Engineer: How does a nanobody grip a site that mixes charged glutamates with leucines and threonines, running from a helix into a loop? The target is a putative pterin-4-alpha-carbinolamine dehydratase from Alphaproteobacteria.

Target sequence: MYKKLNLEELLTTLSGWQEVDGREAIYKKITFKDFDEAFKAMIKIAEKAQQMNHHPEWFNVYNKLEITLTTHDAGGVTSYDQELASFIDAVCN

Starting nanobody: QVQLQESGGGLVQAGGSLRLSCAASGNIDSIHHTGWYRQAPGKEREFVAAIFRSGRTRYADSVKGRFTISRDNAKNTVYLQMNSLKPEDTAVYYCASNGGEYWGQGTQVTVSS

The two are predicted to dock like this:
């Protein structure tokens, strides 16, 4: 069961994530060395997302990956978004 | 691509005030929020305050009512006004952009009893 979070407080605990204008969501753009590295990261993130039953909004072109996290049912950000954001940082750093 | 430079630290008596500055240069457009963090010897770094592009602010419970974060967009500078200082506020204070994507070098604040 997720816990609803304050957007600004969440952002102060994460590195490189930003708010999304007009939305209760967090966003990060990651640039990889090449497509192979971007796709390997996406595979790991997809596995985690499926395990959590909590999936990102994301977009990939070549070595660039844009990720937006929010919890639609909560109308904002939750502990699920925090957990997935932390995992993404661990995989991509 | 972002450089952060803190200034304004020093030695002050308990009950006193200091104003820290964090000047940003480089790719300023990439900064979405700026925060202050502090680390005392032997302790983990802790969040102090943050200001977001919207102008909204957040404070750690330990500093609410005593510290004020503000921004001067013309100078690309974020300030931390620290009032009613206590010995427990003694630490190295760090400015950070976007939750720690870029960090300044830190400035020492020492509050004597």
């Amino acid at each position: 069961m997720y816990k609803k979070l304050n957007l600004e407080e969440l952002l102060t605990t994460l590195s490189g994530w930003q708010e999304v204008d007009g939305r209760e969501a967090i966003y990060k753009k990651i640039t990889f060395k090449d497509f192979d590295e971007a796709f390997k990261a996406m595979i790991k993130i997809a596995e985690k997302a499926q395990q959590m039953n909590h999936h990102p909004e994301w977009f990939n072109v070549y070595n660039k990956l844009e990720i937006t996290l929010t919890t639609h049912d909560a109308g904002g950000v939750t502990s699920y978004d925090q957990e997935l954001a932390s995992f993404i940082d661990a995989v991509c750093n | 691509q972002v450089q952060l430079q803190e200034s304004g630290g020093g030695l002050v008596q308990a009950g006193g005030s200091l104003r820290l500055s964090c000047a940003a240069s480089g790719n300023i457009d990439s900064i979405h929020h700026t925060g202050w963090y502090r680390q005392a010897p032997g302790k983990e770094r802790e969040f102090v305050a943050a200001i977001f592009r919207s102008g909204r602010t957040r404070y750690a419970d330990s500093v609410k009512g005593r510290f004020t974060i503000s921004r001067d967009n013309a100078k690309n500078t974020v300030y931390l006004q620290m009032n009613s200082l206590k010995p427990e506020d003694t630490a190295v204070y760090y400015c950070a952009s976007n939750g720690g994507e870029y960090w300044g070098q830190g400035t020492q604040v020492t509050v004597s009893s």

Analyst: It has to suit charges, nonpolar surfaces and polar backbone together. The site spans the target's helical E8 to T13 and loop residues L14 to E19. Nanobody numbering is sequential. Every structure and binding effect here is computed, not measured. Each trial is compared with the baseline, the best design so far.

Engineer: In the binder's CDR3, N98 makes a backbone-to-backbone hydrogen bond with target G16. What do you predict for N98T?

Analyst: Probably weaker engagement, with no reliable placement on the target. Threonine keeps the backbone groups, but its branching may disturb the loop's shape.

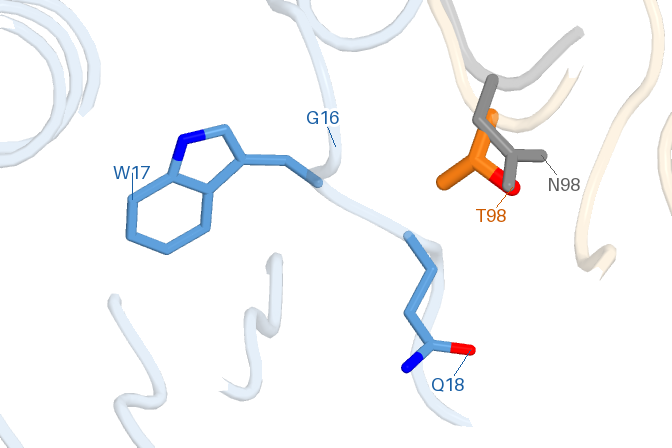
N98T near G16, W17 and Q18, with the old side chain gray, the new one orange and target residues blue. Throughout, dashed lines are the polar contacts of just the one model drawn; the text counts only contacts that most of the models share.

Engineer: F52, in CDR2, rests against target E8, L11 and T12. Does F52W bring stronger binding?

Analyst: No, predicted binding weakens sharply, and the pose is uncertain. Tryptophan's larger ring may not fit against the helix.

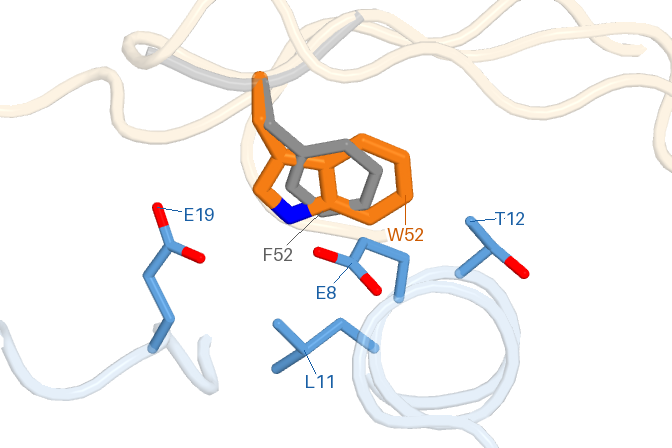
F52W laid onto the earlier pose, with target E8, L11, T12 and E19.

Engineer: R58, also in CDR2, lies against target E8 and E9 and forms a salt bridge with E9. Where does R58N stand?

Analyst: About level in the predictions, so the baseline stays. Asparagine only grazes E8, E9 and T12, which suggests the salt bridge adds little overall.

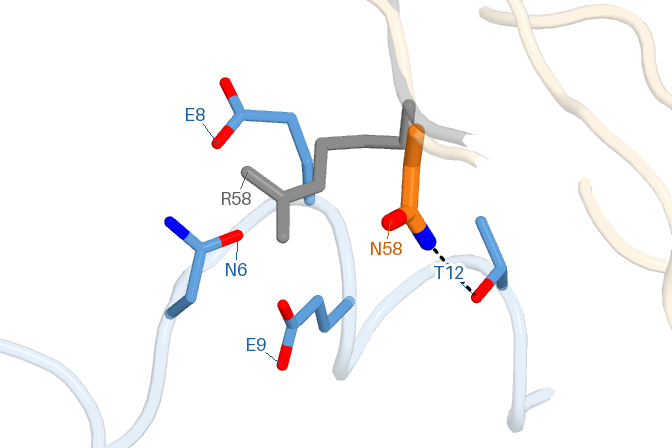
R58N beside target E8, E9 and T12.

Engineer: H33, in CDR1, only brushes target L11 and W17. Does H33N reduce affinity?

Analyst: Yes, predicted affinity falls steeply, and no trustworthy pose emerges. Such light contacts don't explain so large a loss.

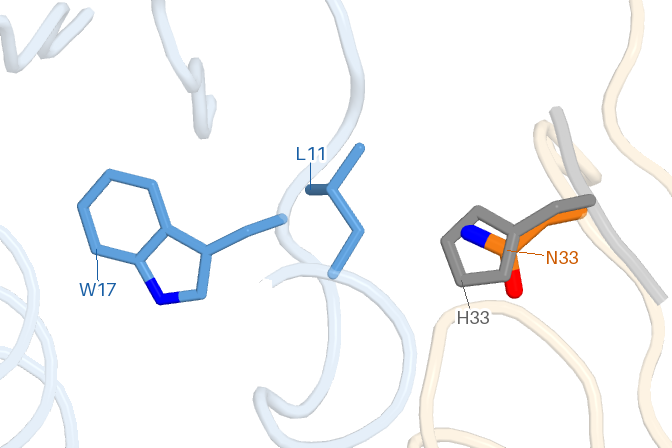
H33N beside target L11 and W17.

Engineer: E101, in CDR3, hydrogen-bonds through its backbone to target S15 and sits against G16. Does binding survive E101I intact?

Analyst: No, it is predicted to weaken greatly, with the placement in doubt. A branched, nonpolar side chain may suit this polar loop poorly.

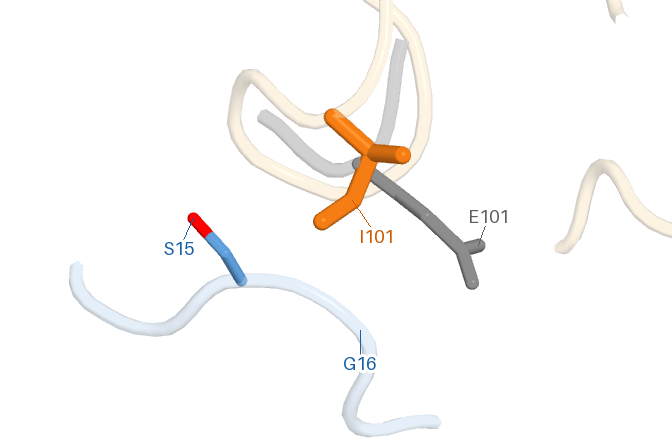
E101I beside target S15 and G16.

Engineer: R56, in CDR2, lies along target E8 and forms a salt bridge with it. What should R56K do?

Analyst: Probably strengthen engagement, and it becomes the baseline. Lysine keeps both the packing and the salt bridge. Its smaller charged tip may fit better, though the contacts don't show why.

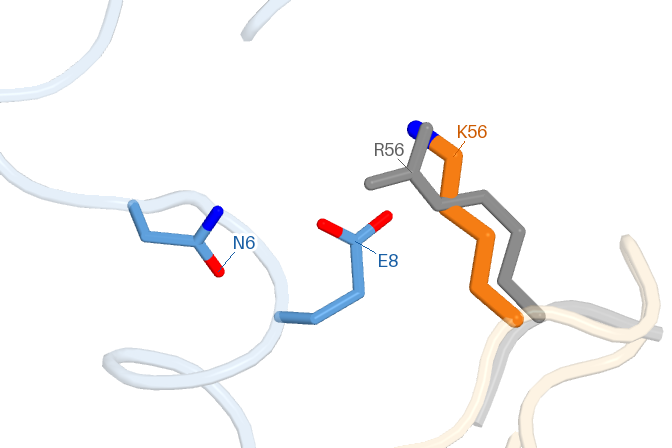
R56K beside target N6 and E8.

Engineer: With K56 in place, F52 still meets target E8, L11 and T12. Does F52W bind more strongly than this baseline?

Analyst: No, modelled binding is far weaker and the pose again unresolved. The nearby lysine apparently makes no room for the extra bulk.

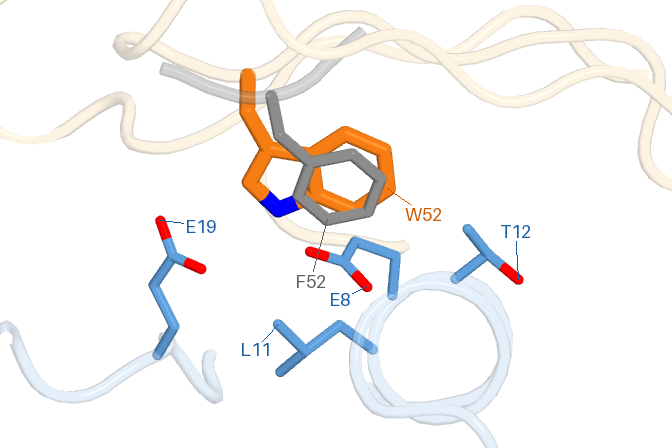
F52W with target E8, L11, T12 and E19.

Engineer: H32, in CDR1, presses against target Q18 and hydrogen-bonds to it. Where does H32R stand?

Analyst: Far behind in the predictions, without a dependable pose. Arginine can donate hydrogen bonds, but its long, flexible chain may not reproduce the compact ring's fit against Q18.

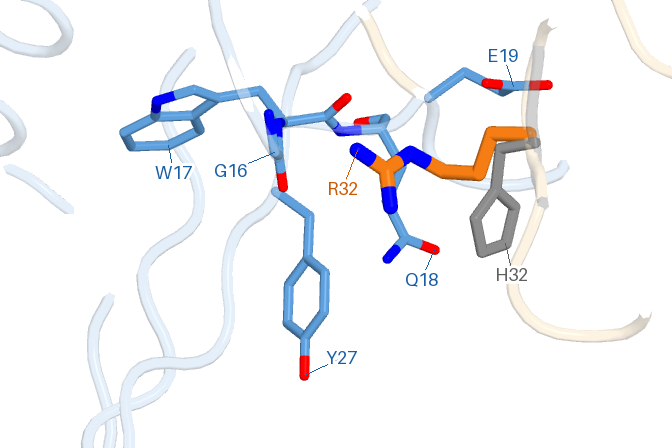
H32R laid onto the earlier pose, with the target's G16 to E19 and Y27.

Engineer: R53, in CDR2, makes only glancing contact with target E19. Does R53G reduce affinity?

Analyst: No, predicted affinity seems steady, and the swap isn't kept. Glycine also just skims E19, while binder R58 gains packing against E9. The arginine at 53 seems to contribute little, despite the acid nearby.

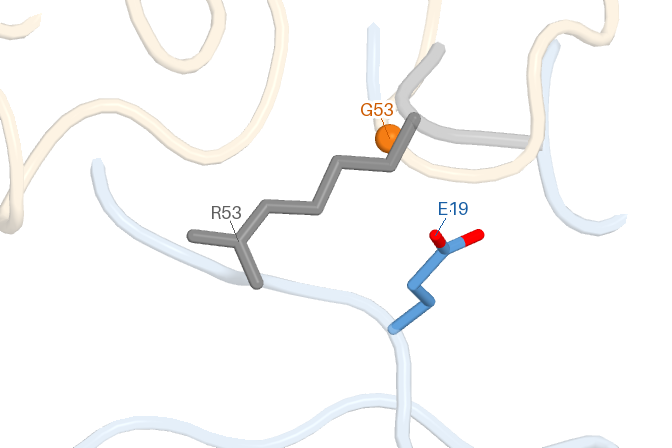
R53G beside target E19.

Engineer: Back to N98 and its backbone bond with target G16. Does binding survive N98G?

Analyst: No, computed binding drops heavily, and the arrangement is uncertain. Glycine may leave CDR3 too flexible to hold that backbone in position.

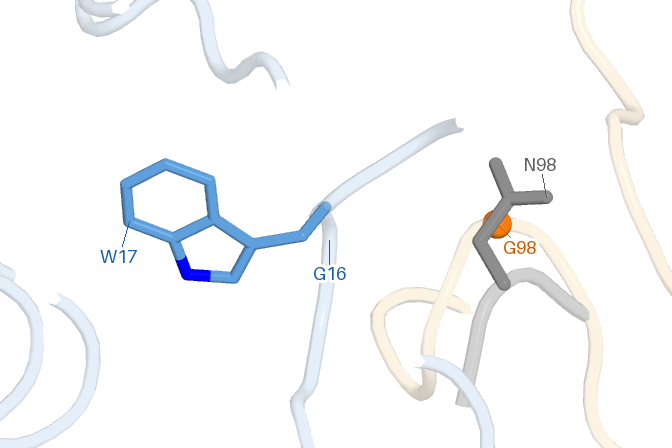
N98G laid onto the earlier pose, with target G16 and W17.

Engineer: And what do you predict for N98L, at that same contact with G16?

Analyst: Probably much weaker engagement, again with no convincing pose. Leucine is close to asparagine in size but lacks its amide. Taken with threonine and glycine, this suggests the amide helps organize the loop, although the visible bond uses only backbone.

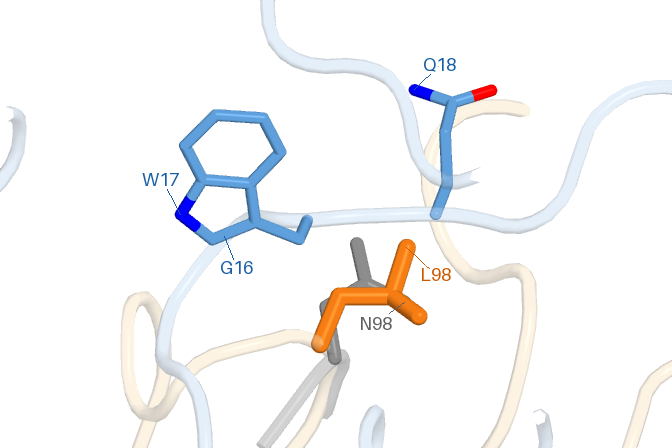
N98L laid onto the earlier pose, with target G16, W17 and Q18.

Engineer: In the current baseline, H33 leans on target L11 and hydrogen-bonds to its backbone. Does H33N strengthen binding here?

Analyst: No, predicted binding weakens severely, with no settled placement. Asparagine may lack the ring's reach and flat surface. That could account for the earlier loss too, though H33 sat more loosely in that model.

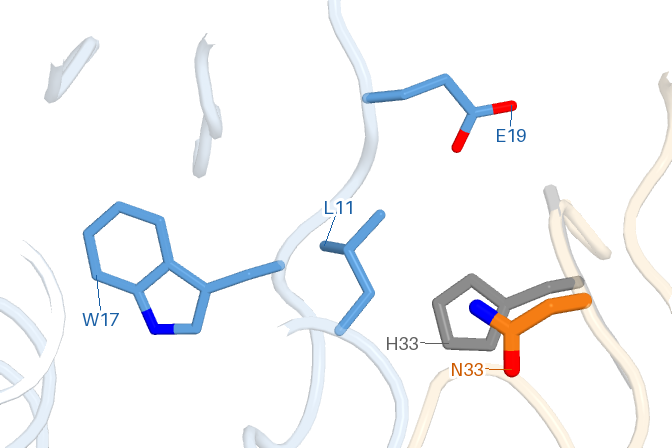
H33N with target L11, W17 and E19.

Engineer: R58 now rests on target E8 and forms a salt bridge with E9. Where does R58T stand?

Analyst: Far ahead in the predictions, so the baseline becomes R56K+R58T. Threonine keeps the packing against E8 and gives up the salt bridge. Asparagine was merely level, so losing the charge is unlikely to be the whole reason. Threonine's methyl group and preference for extended backbone may help, though the asparagine trial lacked K56.

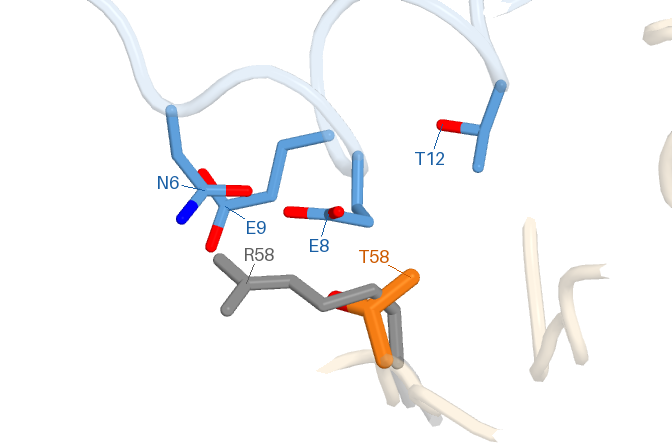
R58T beside target E8, E9 and T12.

Engineer: E101 still has its backbone bond to target S15 and its contact with G16. Does E101D reduce affinity?

Analyst: Yes, predicted affinity decreases a great deal. Aspartate hardly reaches S15 and G16, and binder H33 loses its packing against L11. The charge is unchanged, so length seems to matter, and isoleucine is also shorter than glutamate.

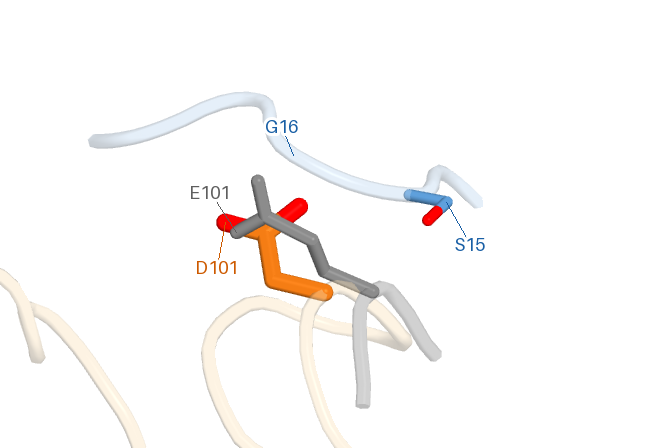
E101D beside target S15 and G16.

Engineer: F52 now lies against target E8 and L11. Does binding survive F52W with T58 nearby?

Analyst: No, it is expected to weaken drastically, and the pose is unreliable. The same result in each background points to a size limit at this position.

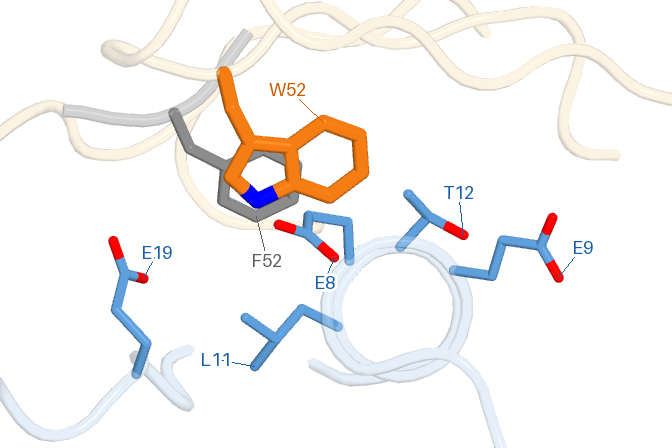
F52W with target E8, E9, L11, T12 and E19.

Engineer: G100, in CDR3, hydrogen-bonds through its backbone to target S15. What do you predict for G100T?

Analyst: Probably stronger engagement, and the swap is kept. T100 bonds to the backbone of target L14 through both its own backbone and its side chain. Binder F52 gains contact with E19, while E101 loses its backbone bond to S15. The hydroxyl plausibly adds an anchor that glycine cannot supply.

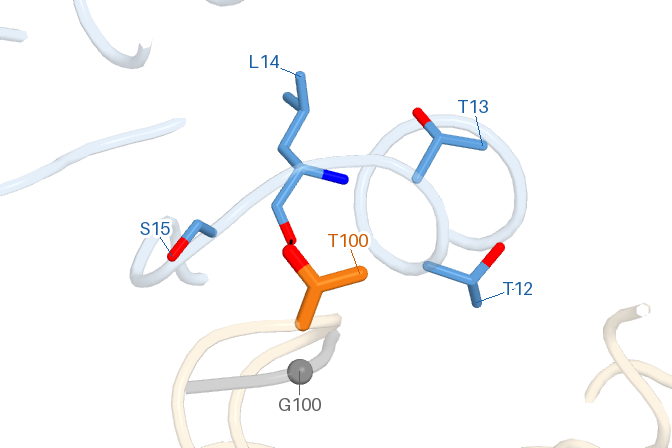
G100T beside the target's T12 to S15.

Engineer: Which design comes out best overall?

Analyst: R56K+R58T+G100T, which has a confidently modelled interface and is predicted to bind far better than the start.

Final nanobody: QVQLQESGGGLVQAGGSLRLSCAASGNIDSIHHTGWYRQAPGKEREFVAAIFRSGKTTYADSVKGRFTISRDNAKNTVYLQMNSLKPEDTAVYYCASNGTEYWGQGTQVTVSS

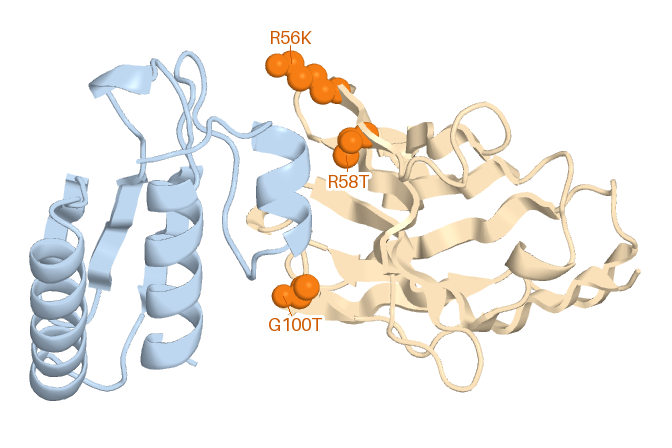
The final complex, target pale blue and binder pale orange, with the side chains changed by R56K+R58T+G100T as orange spheres.

Engineer: So what does this target want from a binder?

Analyst: Along the helix, the predictions favor lysine at binder position 56 to pair with target E8, and a compact threonine at 58 resting on that same glutamate. They favor phenylalanine at 52, against E8, L11 and E19, and histidine at 33, against L11. Framework Y37 and F47 meet target T12, though neither was varied.

Along the loop, they favor hydrogen bonding and close fit: binder H32 with Q18, N98 with the G16 backbone, T100 with the L14 backbone, and the full length of E101 against S15 and G16. Binder S54, also untested, bonds to E19.

They argue against tryptophan at 52, arginine at 32, asparagine at 33, threonine, glycine or leucine at 98, and isoleucine or aspartate at 101. Nor does every target glutamate need a positive partner: the arginines at 53 and 58 both appear dispensable.